The starting design is an antibody Fv modelled against the small ribosomal subunit protein bS18 of Mesomycoplasma hyopneumoniae.

Target: MNKKYAKKFKKKPCQFCEAKLFYIDYKDIEVLQRFINTFGKIQPSRITGNCAKHQRKLALAVKRARFVALLPFIGDRIRGNYDKTRV

Starting design: VH: EVQLVQSGAEVKKPGSSVKVSCKASGGTLRYYSVSWVRQAPGQGLEWMGVIIPTGGDTNYAQKFQGRVTITADESTSTAYMELSSLRSEDTAVYYCARRRYVFRDLSVDYWGQGTLVTVSS VL: NFMLTQPHSVSESPGKTVTISCTRSSGSIRLFGVQWYQQRPGSAPTTVIYEDTNRPSGVPDRFSGSIDSSSNSASLTISGLKTEDEADYYCQSLGSRFSYRVFGGGTKLTVL

Structure prediction before any mutation:
């Protein structure tokens, strides 16, 4: 671990593993958004604490949600593309 | 700053249906979920269901499955809840609540004023 | 299916601090998050905390939210109590099915 970040928090097991949830549904938008930063980017696994398998599943669910226009793309907030009217 | 304005109070007979509207004035339903929540007199809040207007997907509490239908019209920024086969125990205030599901820092629920539905013979 | 358990009532004097608990019976409250709503008599609920710890614009900073993963619970803390804080308070959390929600039974706060 980076020494600076190791002093700030205790590493926890993957939240999805602890909950025995091996499926991440792209329609669980309100759960997915908990792992997305203010720029629309999926938070990295060092921040989320997800294992590699669940982090990949999360990324796939978010990608699908973006494709069907349930979630915005990276940077859409900065460009104002996330609201229909923008105004 | 967006207001949710619901349709007015209704008095209904048992066995009938009611349809309550919820309009988001000055706003959009894109990137929002709209929940319907009821509160019987002297009771707590009871979630009925939700719609994600983009795509039209719904989810209902099991208690109301088969009796409730939630719809939305993005062009008018209005959501609807229809409850059929009304009984006296359906007497309650019915609320809509809109929550933004994109950008966690903006995910505040805003509630309509409530609609009283009275079911009596 | 899961339940959110809140104390039925709490009371405290003006100027003091009160904490209202919300315990989730199954599934991770940290994973699914929590919202807190205030409902004054005769009024619609309003959000006082969303996404565990965030305050909406216009909610005083004396309202705060927290999560305790070890007890699978959330807390709403109100410091500097005012008589206007007398209300019912509800917690809410997401379920494992998309956008499914559960409310706690509510807590009546009395400011004596």
């Amino acid at each position: 671990m980076n020494k600076k970040y190791a002093k700030k928090f205790k590493k926890k097991p993957c939240q999805f593993c602890e909950a025995k949830l091996f499926y991440i549904d792209y329609k669980d938008i309100e759960v997915l958004q908990r792992f997305i930063n203010t720029f629309g980017k999926i938070q990295p696994s060092r921040i989320t604490g997800n294992c590699a398998k669940h982090q990949r599943k999360l990324a796939l669910a978010v990608k699908r949600a973006r494709f069907v226009a349930l979630l915005p793309f990276i940077g859409d907030r900065i460009r104002g593309n996330y609201d229909k009217t923008r105004v | 700053e967006v207001q949710l304005v619901q349709s007015g109070a209704e008095v209904k007979k048992p066995g009938s249906s009611v349809k309550v509207s919820c309009k988001a004035s000055g706003g959009t339903l894109r990137y929002y979920s709209v929940s319907w929540v009821r509160q019987a007199p002297g009771q707590g809040l009871e979630w009925m269901g939700v719609i994600i207007p983009t795509g039209g997907d719904t989810n209902y509490a099991q208690k109301f499955q088969g009796r409730v239908t939630i719809t939305a019209d993005e062009s008018t920024s209005t959501a609807y809840m229809e409850l059929s086969s009304l009984r006296s125990e359906d007497t309650a205030v019915y609320y809509c609540a809109r929550r933004r599901y994109v950008f966690r820092d903006l995910s505040v629920d805003y509630w309509g004023q409530g609609t009283l539905v009275t079911v009596s013979s | 299916n899961f339940m959110l358990t809140q104390p039925h009532s709490v009371s405290e004097s003006p100027g003091k601090t009160v904490t209202i608990s919300c315990t989730r019976s199954s599934g991770s409250i940290r994973l699914f998050g929590v919202q807190w709503y205030q409902q004054r008599p005769g009024s619609a609920p309003t959000t006082v905390i969303y996404e565990d710890t965030n305050r909406p614009s216009g909610v005083p900073d004396r309202f705060s939210g927290s999560i305790d993963s070890s007890s699978n619970s959330a807390s709403l803390t109100i410091s500097g109590l005012k008589t206007e804080d007398e209300a019912d308070y509800y917690c809410q959390s997401l379920g494992s099915r998309f956008s499914y929600r559960v409310f706690g039974g509510g807590t009546k706060l009395t400011v004596l």

Numbering runs sequentially along each chain and follows no antibody convention. Heavy-chain CDR-H3 reaches across the target from I29 to Y82, while heavy-chain Y31 rests on the target's L70, L71 and P72. Light-chain L31 and F32 cover a second nonpolar patch, formed by target F16, L21, V31 and F35. Arginines from both chains pair with target E30, and light-chain carboxylates pair with target R34. All structures and binding outcomes here are computed, and experiments might show otherwise.

Round 1 changes light-chain S to T at position 96 and R to G at position 97. Modelled with the target, the variant seems no different as a binder. T96 gains contact with target L21, while position 97 still only grazes target D28. Light-chain L31 meanwhile loses target F16, so gains and losses may cancel. The starting design remains the parent, the design on which the next edits are made.

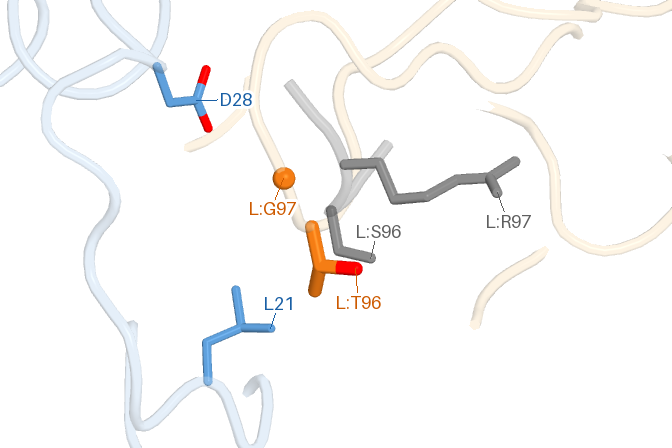
Light-chain S to T at 96 and R to G at 97, with old side chains gray, new ones orange, and target L21 and D28 blue. These views use one predicted model apiece and draw its polar contacts as dashes; the text counts only contacts that most of the models share.

Round 2 combines heavy-chain S to T at position 33 and R to Y at 100 with light-chain I to V at 29 and R to G at 97. The predicted interface is likely better than the parent's. T33 keeps a hydrogen bond to target E30 and adds packing, Y100 settles against target Y82, and the G97 backbone bonds to target D28. Position 29 has no lasting target contact in either form. The added methyl and aromatic ring plausibly improve the fit, though neither is tested alone. All four edits carry forward.

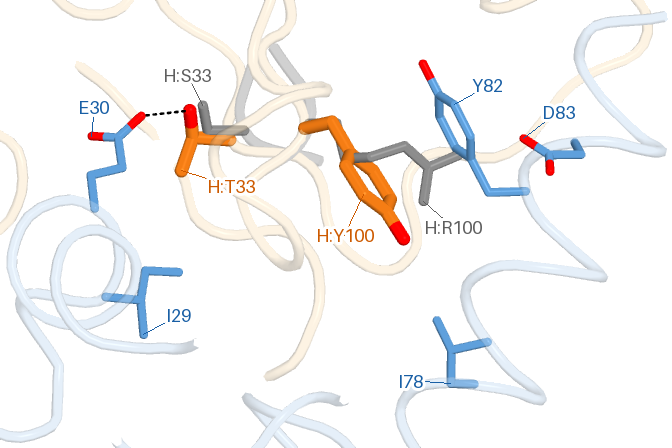
Heavy-chain R to Y at 100 and S to T at 33, with target E30, I78 and Y82.

Round 3 changes heavy-chain T back to S at position 33 and light-chain G to K at 97. The model says this weakens the interface. Serine still bonds to target E30 but no longer packs against it, and lysine lacks glycine's backbone bond to target D28. Either loss could matter, and the parent stays.

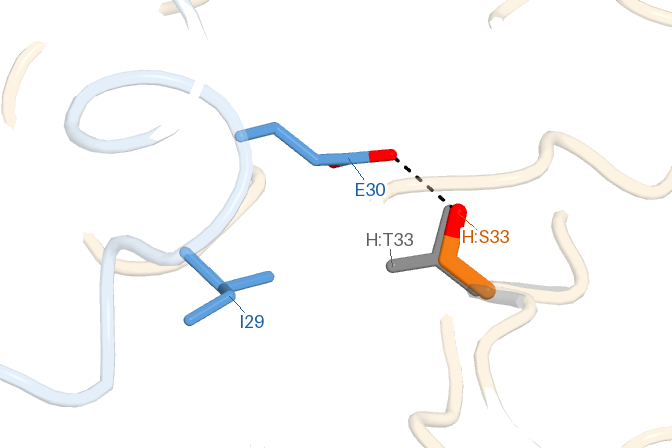
Heavy-chain T to S at 33, with target I29 and E30.

Round 4 changes light-chain L to T at position 31 and F to Q at 32. The modelled variant appears to be a weaker binder. The old pair covers target F16, L21, V31 and F35, whereas T31 holds only target Q15 and Q32 makes glancing contacts. Smaller, polar side chains probably cover this greasy patch poorly. Neither edit is kept.

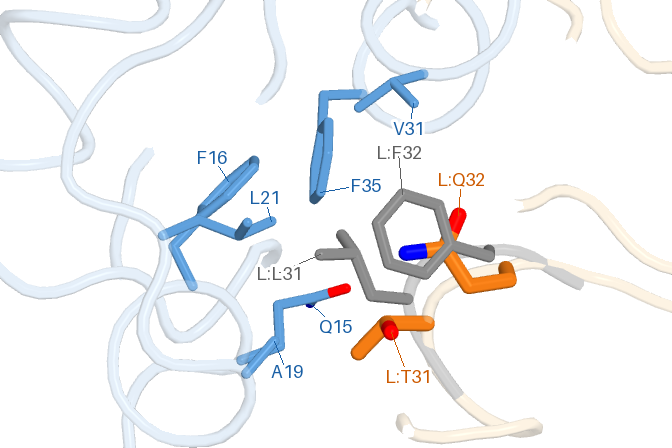
Light-chain L to T at 31 and F to Q at 32, with target F16, L21, V31 and F35.

Round 5 changes heavy-chain T to V at position 54 and L to S at 106. The computed interface is about equal to the parent's. Valine, shaped much like threonine, keeps the contact with target L70. Serine gives up leucine's packing against target R79 and Y82, which may be dispensable or offset by new contacts near target D83. The parent is retained.

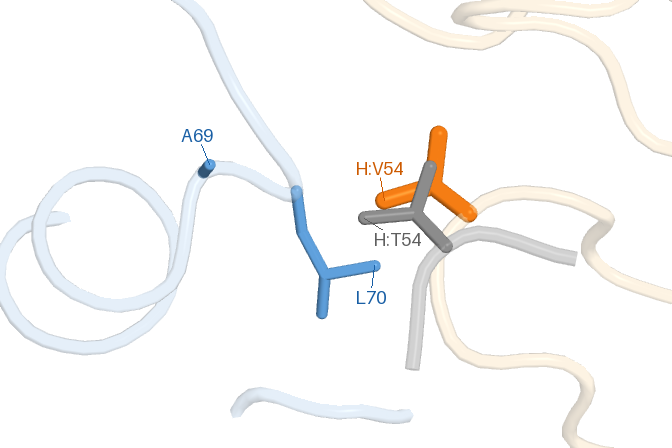
Heavy-chain T to V at 54, with target A69 and L70.

Round 6 changes heavy-chain D to G at position 105 and L to S at 106. The model predicts a stronger interface. D105's salt bridge to target R79 disappears, as does L106's packing, yet heavy-chain F103 gains target I36 and N37, and heavy-chain R104 pairs backbone to backbone with target Q33. A less bulky, more flexible loop may let these neighbours seat better. Round 5 suggests that the serine is not enough, but the glycine is never tested alone. Both edits enter the parent.

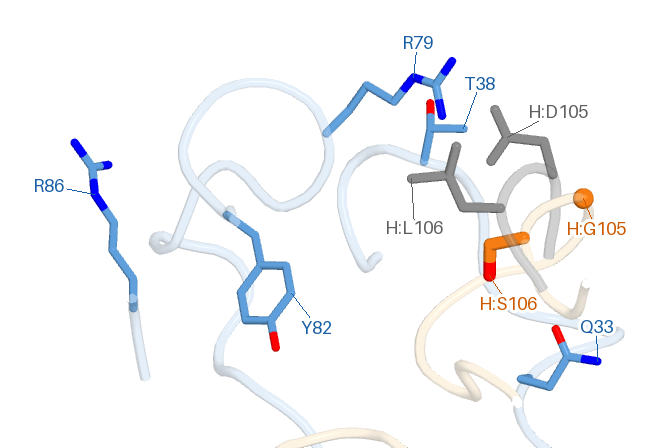
Heavy-chain D to G at 105 and L to S at 106, with target Q33, R79 and Y82.

Round 7 changes heavy-chain Y to I at position 31 and light-chain F to M at 32. In the modelled complex, the variant seems a slightly weaker binder. Isoleucine keeps target P72 and reaches Y82 but leaves L70 and L71. Methionine loses phenylalanine's packing against target L21 and V31. Both replacements are nonpolar, so ring shape may count as well as hydrophobicity. The parent stands.

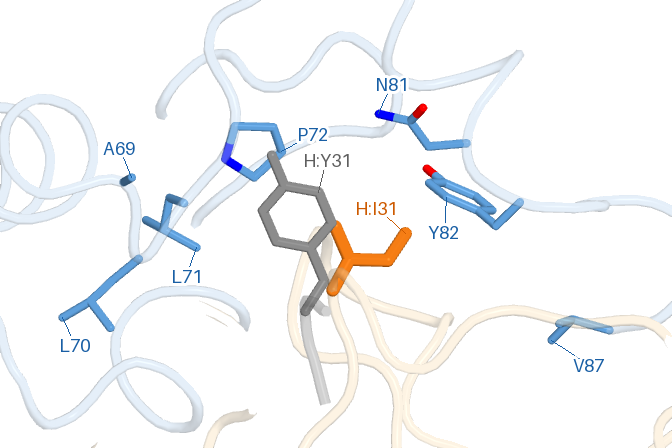
Heavy-chain Y to I at 31, with target L70, L71, P72 and Y82.

Round 8 changes light-chain R to V at position 30 and L to S at 94. The predicted interface is likely worse than the parent's. The long arginine lies along target K12, bonds to the P13 backbone and forms a salt bridge with E18, and valine does none of these. S94 trades packing on target E30 for a hydrogen bond, while heavy-chain T33 loses its hold on that glutamate. Both edits are dropped.

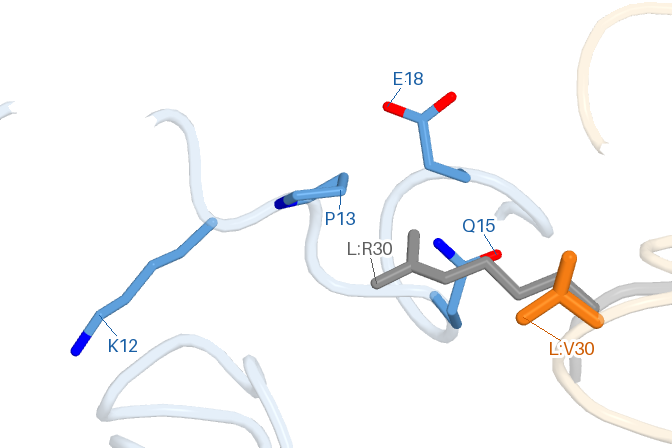
Light-chain R to V at 30, with target K12, P13, Q15 and E18.

Round 9 changes heavy-chain T to Y at position 28 and light-chain L to D at 31. According to the model, the interface weakens. Y28 finds a new contact with target D83, but D31 abandons the nonpolar patch and places a negative charge near target E18. Lost packing and repulsion probably outweigh the gain, and the parent is unchanged.

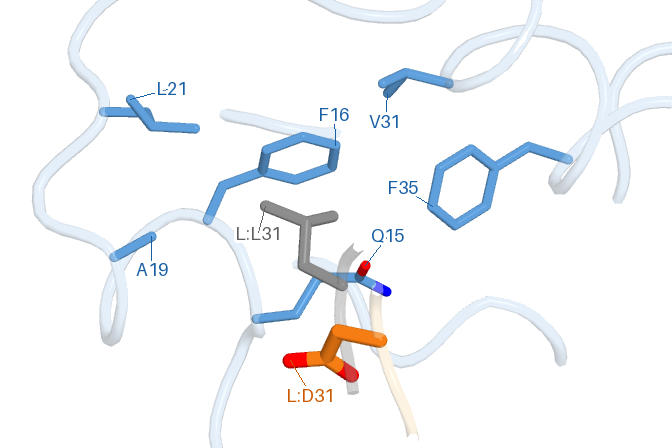
Light-chain L to D at 31, with target Q15, F16, L21 and F35.

Round 10 changes heavy-chain T to W at position 28, Y to W at 101 and R to H at 104, along with light-chain L to E at 31. As modelled, the variant seems a far weaker binder. In the parent, Y101 grips target I29, L70 and L71, R104 bonds to the target backbone around R34, and L31 covers the nonpolar patch. The variant cannot be placed reliably on the target, so no new contacts can explain the result. It is set aside.

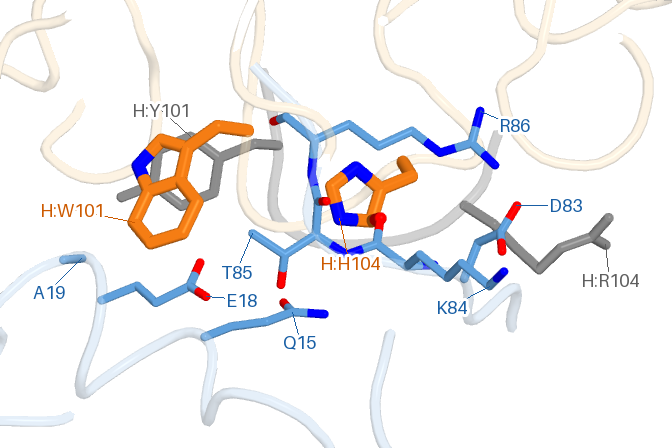
Heavy-chain R to H at 104 and Y to W at 101, with the parent overlaid on the new pose and target Q15, E18, D83 and R86 drawn.

Round 11 changes heavy-chain F to Q at position 103 and light-chain R to H at 30. The computed interface is likely poorer than the parent's. Glutamine adds hydrogen bonds but loses packing against target N37 and I78. Histidine bonds to target Q15 but no longer reaches K12, P13 or E18. The new bonds apparently do not repay these losses, and the parent stays.

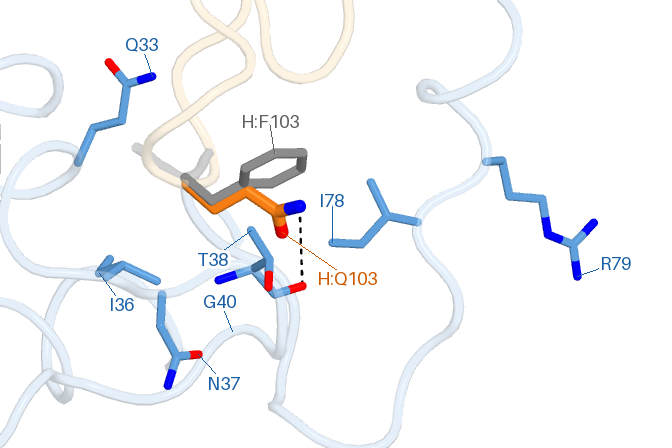
Heavy-chain F to Q at 103, with target I36, N37, T38 and I78.

Round 12 changes heavy-chain R to M at position 30 and F to V at 103, plus light-chain L to T at 31 and E to N at 51. The model says these edits greatly weaken the interface. V103 loses target I36 and I78, and T31 loses target F16, L21 and F35. M30 exchanges a bond to the target A69 backbone for contact with V87, while N51 bonds to target R34. Thinner packing at two sites is a plausible cause. None of the edits is kept.

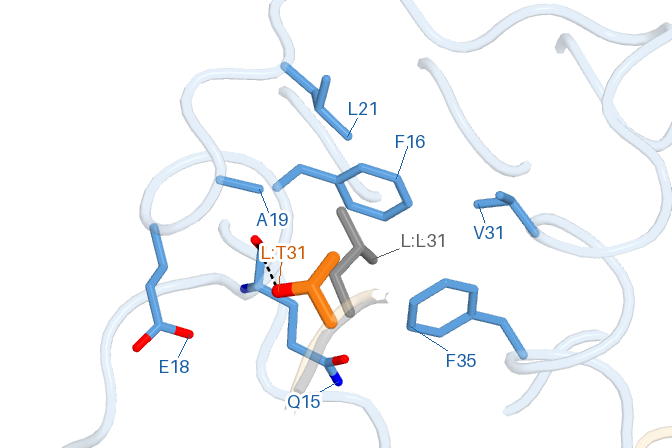
Light-chain L to T at 31, with target Q15, F16, A19 and F35.

Round 13 changes heavy-chain T to V at position 54 and light-chain F to V at 98. Modelled in complex, the variant seems a slightly stronger binder. V54 still rests on target L70. V98 keeps target K27 and adds a backbone hydrogen bond to target D28, which may explain the small gain, although the edits are not separated. Both carry forward.

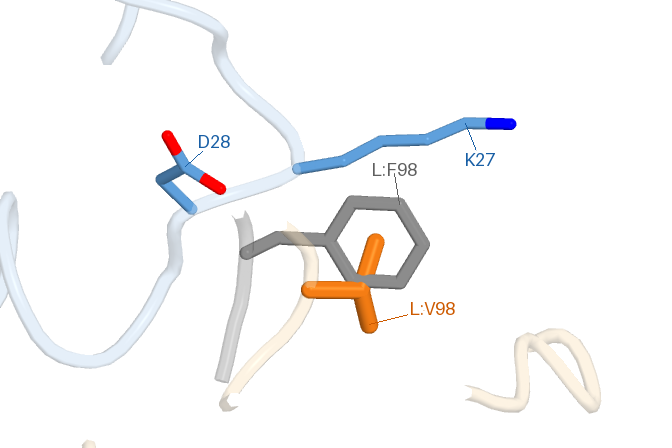
Light-chain F to V at 98, with target K27 and D28.

Round 14 changes heavy-chain D to Q at position 57, with light-chain F to I at 32, E to S at 51 and G to Y at 97. The predicted interface is likely worse than the parent's. Each site gives something up: in order, the salt bridge to target K27, packing against target V31, a hydrogen bond to target Q33 and a backbone bond to target D28. Their separate costs are unknown, and the parent remains.

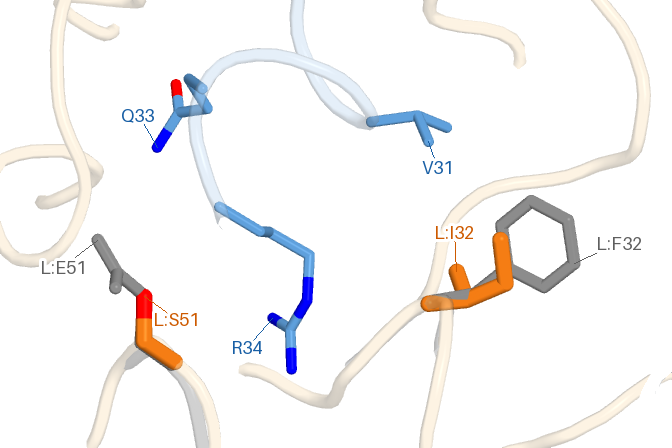
Light-chain F to I at 32 and E to S at 51, with target V31, Q33 and R34.

The best design overall is the round 13 variant, which also carries the edits of rounds 2 and 6. Its interface is confidently modelled and is predicted to be far better than the starting one.

Final design: VH: EVQLVQSGAEVKKPGSSVKVSCKASGGTLRYYTVSWVRQAPGQGLEWMGVIIPVGGDTNYAQKFQGRVTITADESTSTAYMELSSLRSEDTAVYYCARRYYVFRGSSVDYWGQGTLVTVSS VL: NFMLTQPHSVSESPGKTVTISCTRSSGSVRLFGVQWYQQRPGSAPTTVIYEDTNRPSGVPDRFSGSIDSSSNSASLTISGLKTEDEADYYCQSLGSGVSYRVFGGGTKLTVL

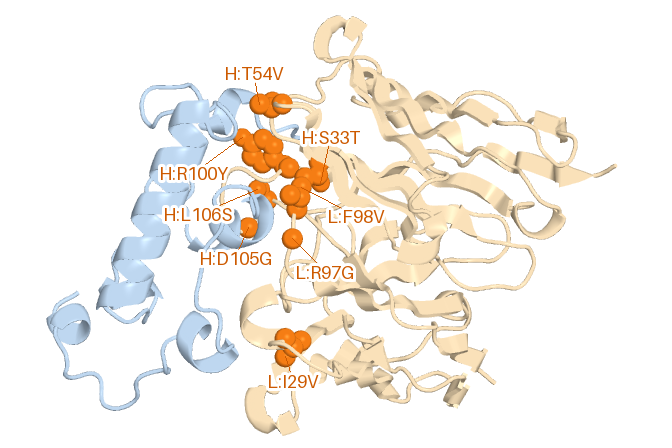
The whole final complex, with the target pale blue, the binder pale orange and side chains that differ from the start as orange spheres.

Although the edits are tested only in groups, the predictions favor broad nonpolar cover at three sites: light-chain L31 and F32 over target F16, V31 and F35; heavy-chain Y31 and Y101 over target L70 to P72; and heavy-chain F103 against target I36 and I78, with heavy-chain Y100 on target Y82.

Around these sites, they favor complementary polar groups. Target E30 takes salt bridges from heavy-chain R99 and light-chain R101 and a hydrogen bond from heavy-chain T33. Target E18 pairs with light-chain R30, target K27 with heavy-chain D57, and target R34 with light-chain D52. Small residues appear to suit heavy-chain 105 and 106 and light-chain 97 and 98, where they accompany added backbone hydrogen bonds.

The predictions disfavor variants that make light-chain 31 polar or acidic, shorten light-chain R30, or remove the ring at light-chain 32 or heavy-chain 103. New contacts with the target's C-terminal tail appear in several designs predicted to bind more weakly, and they seem a poor exchange for these central interactions.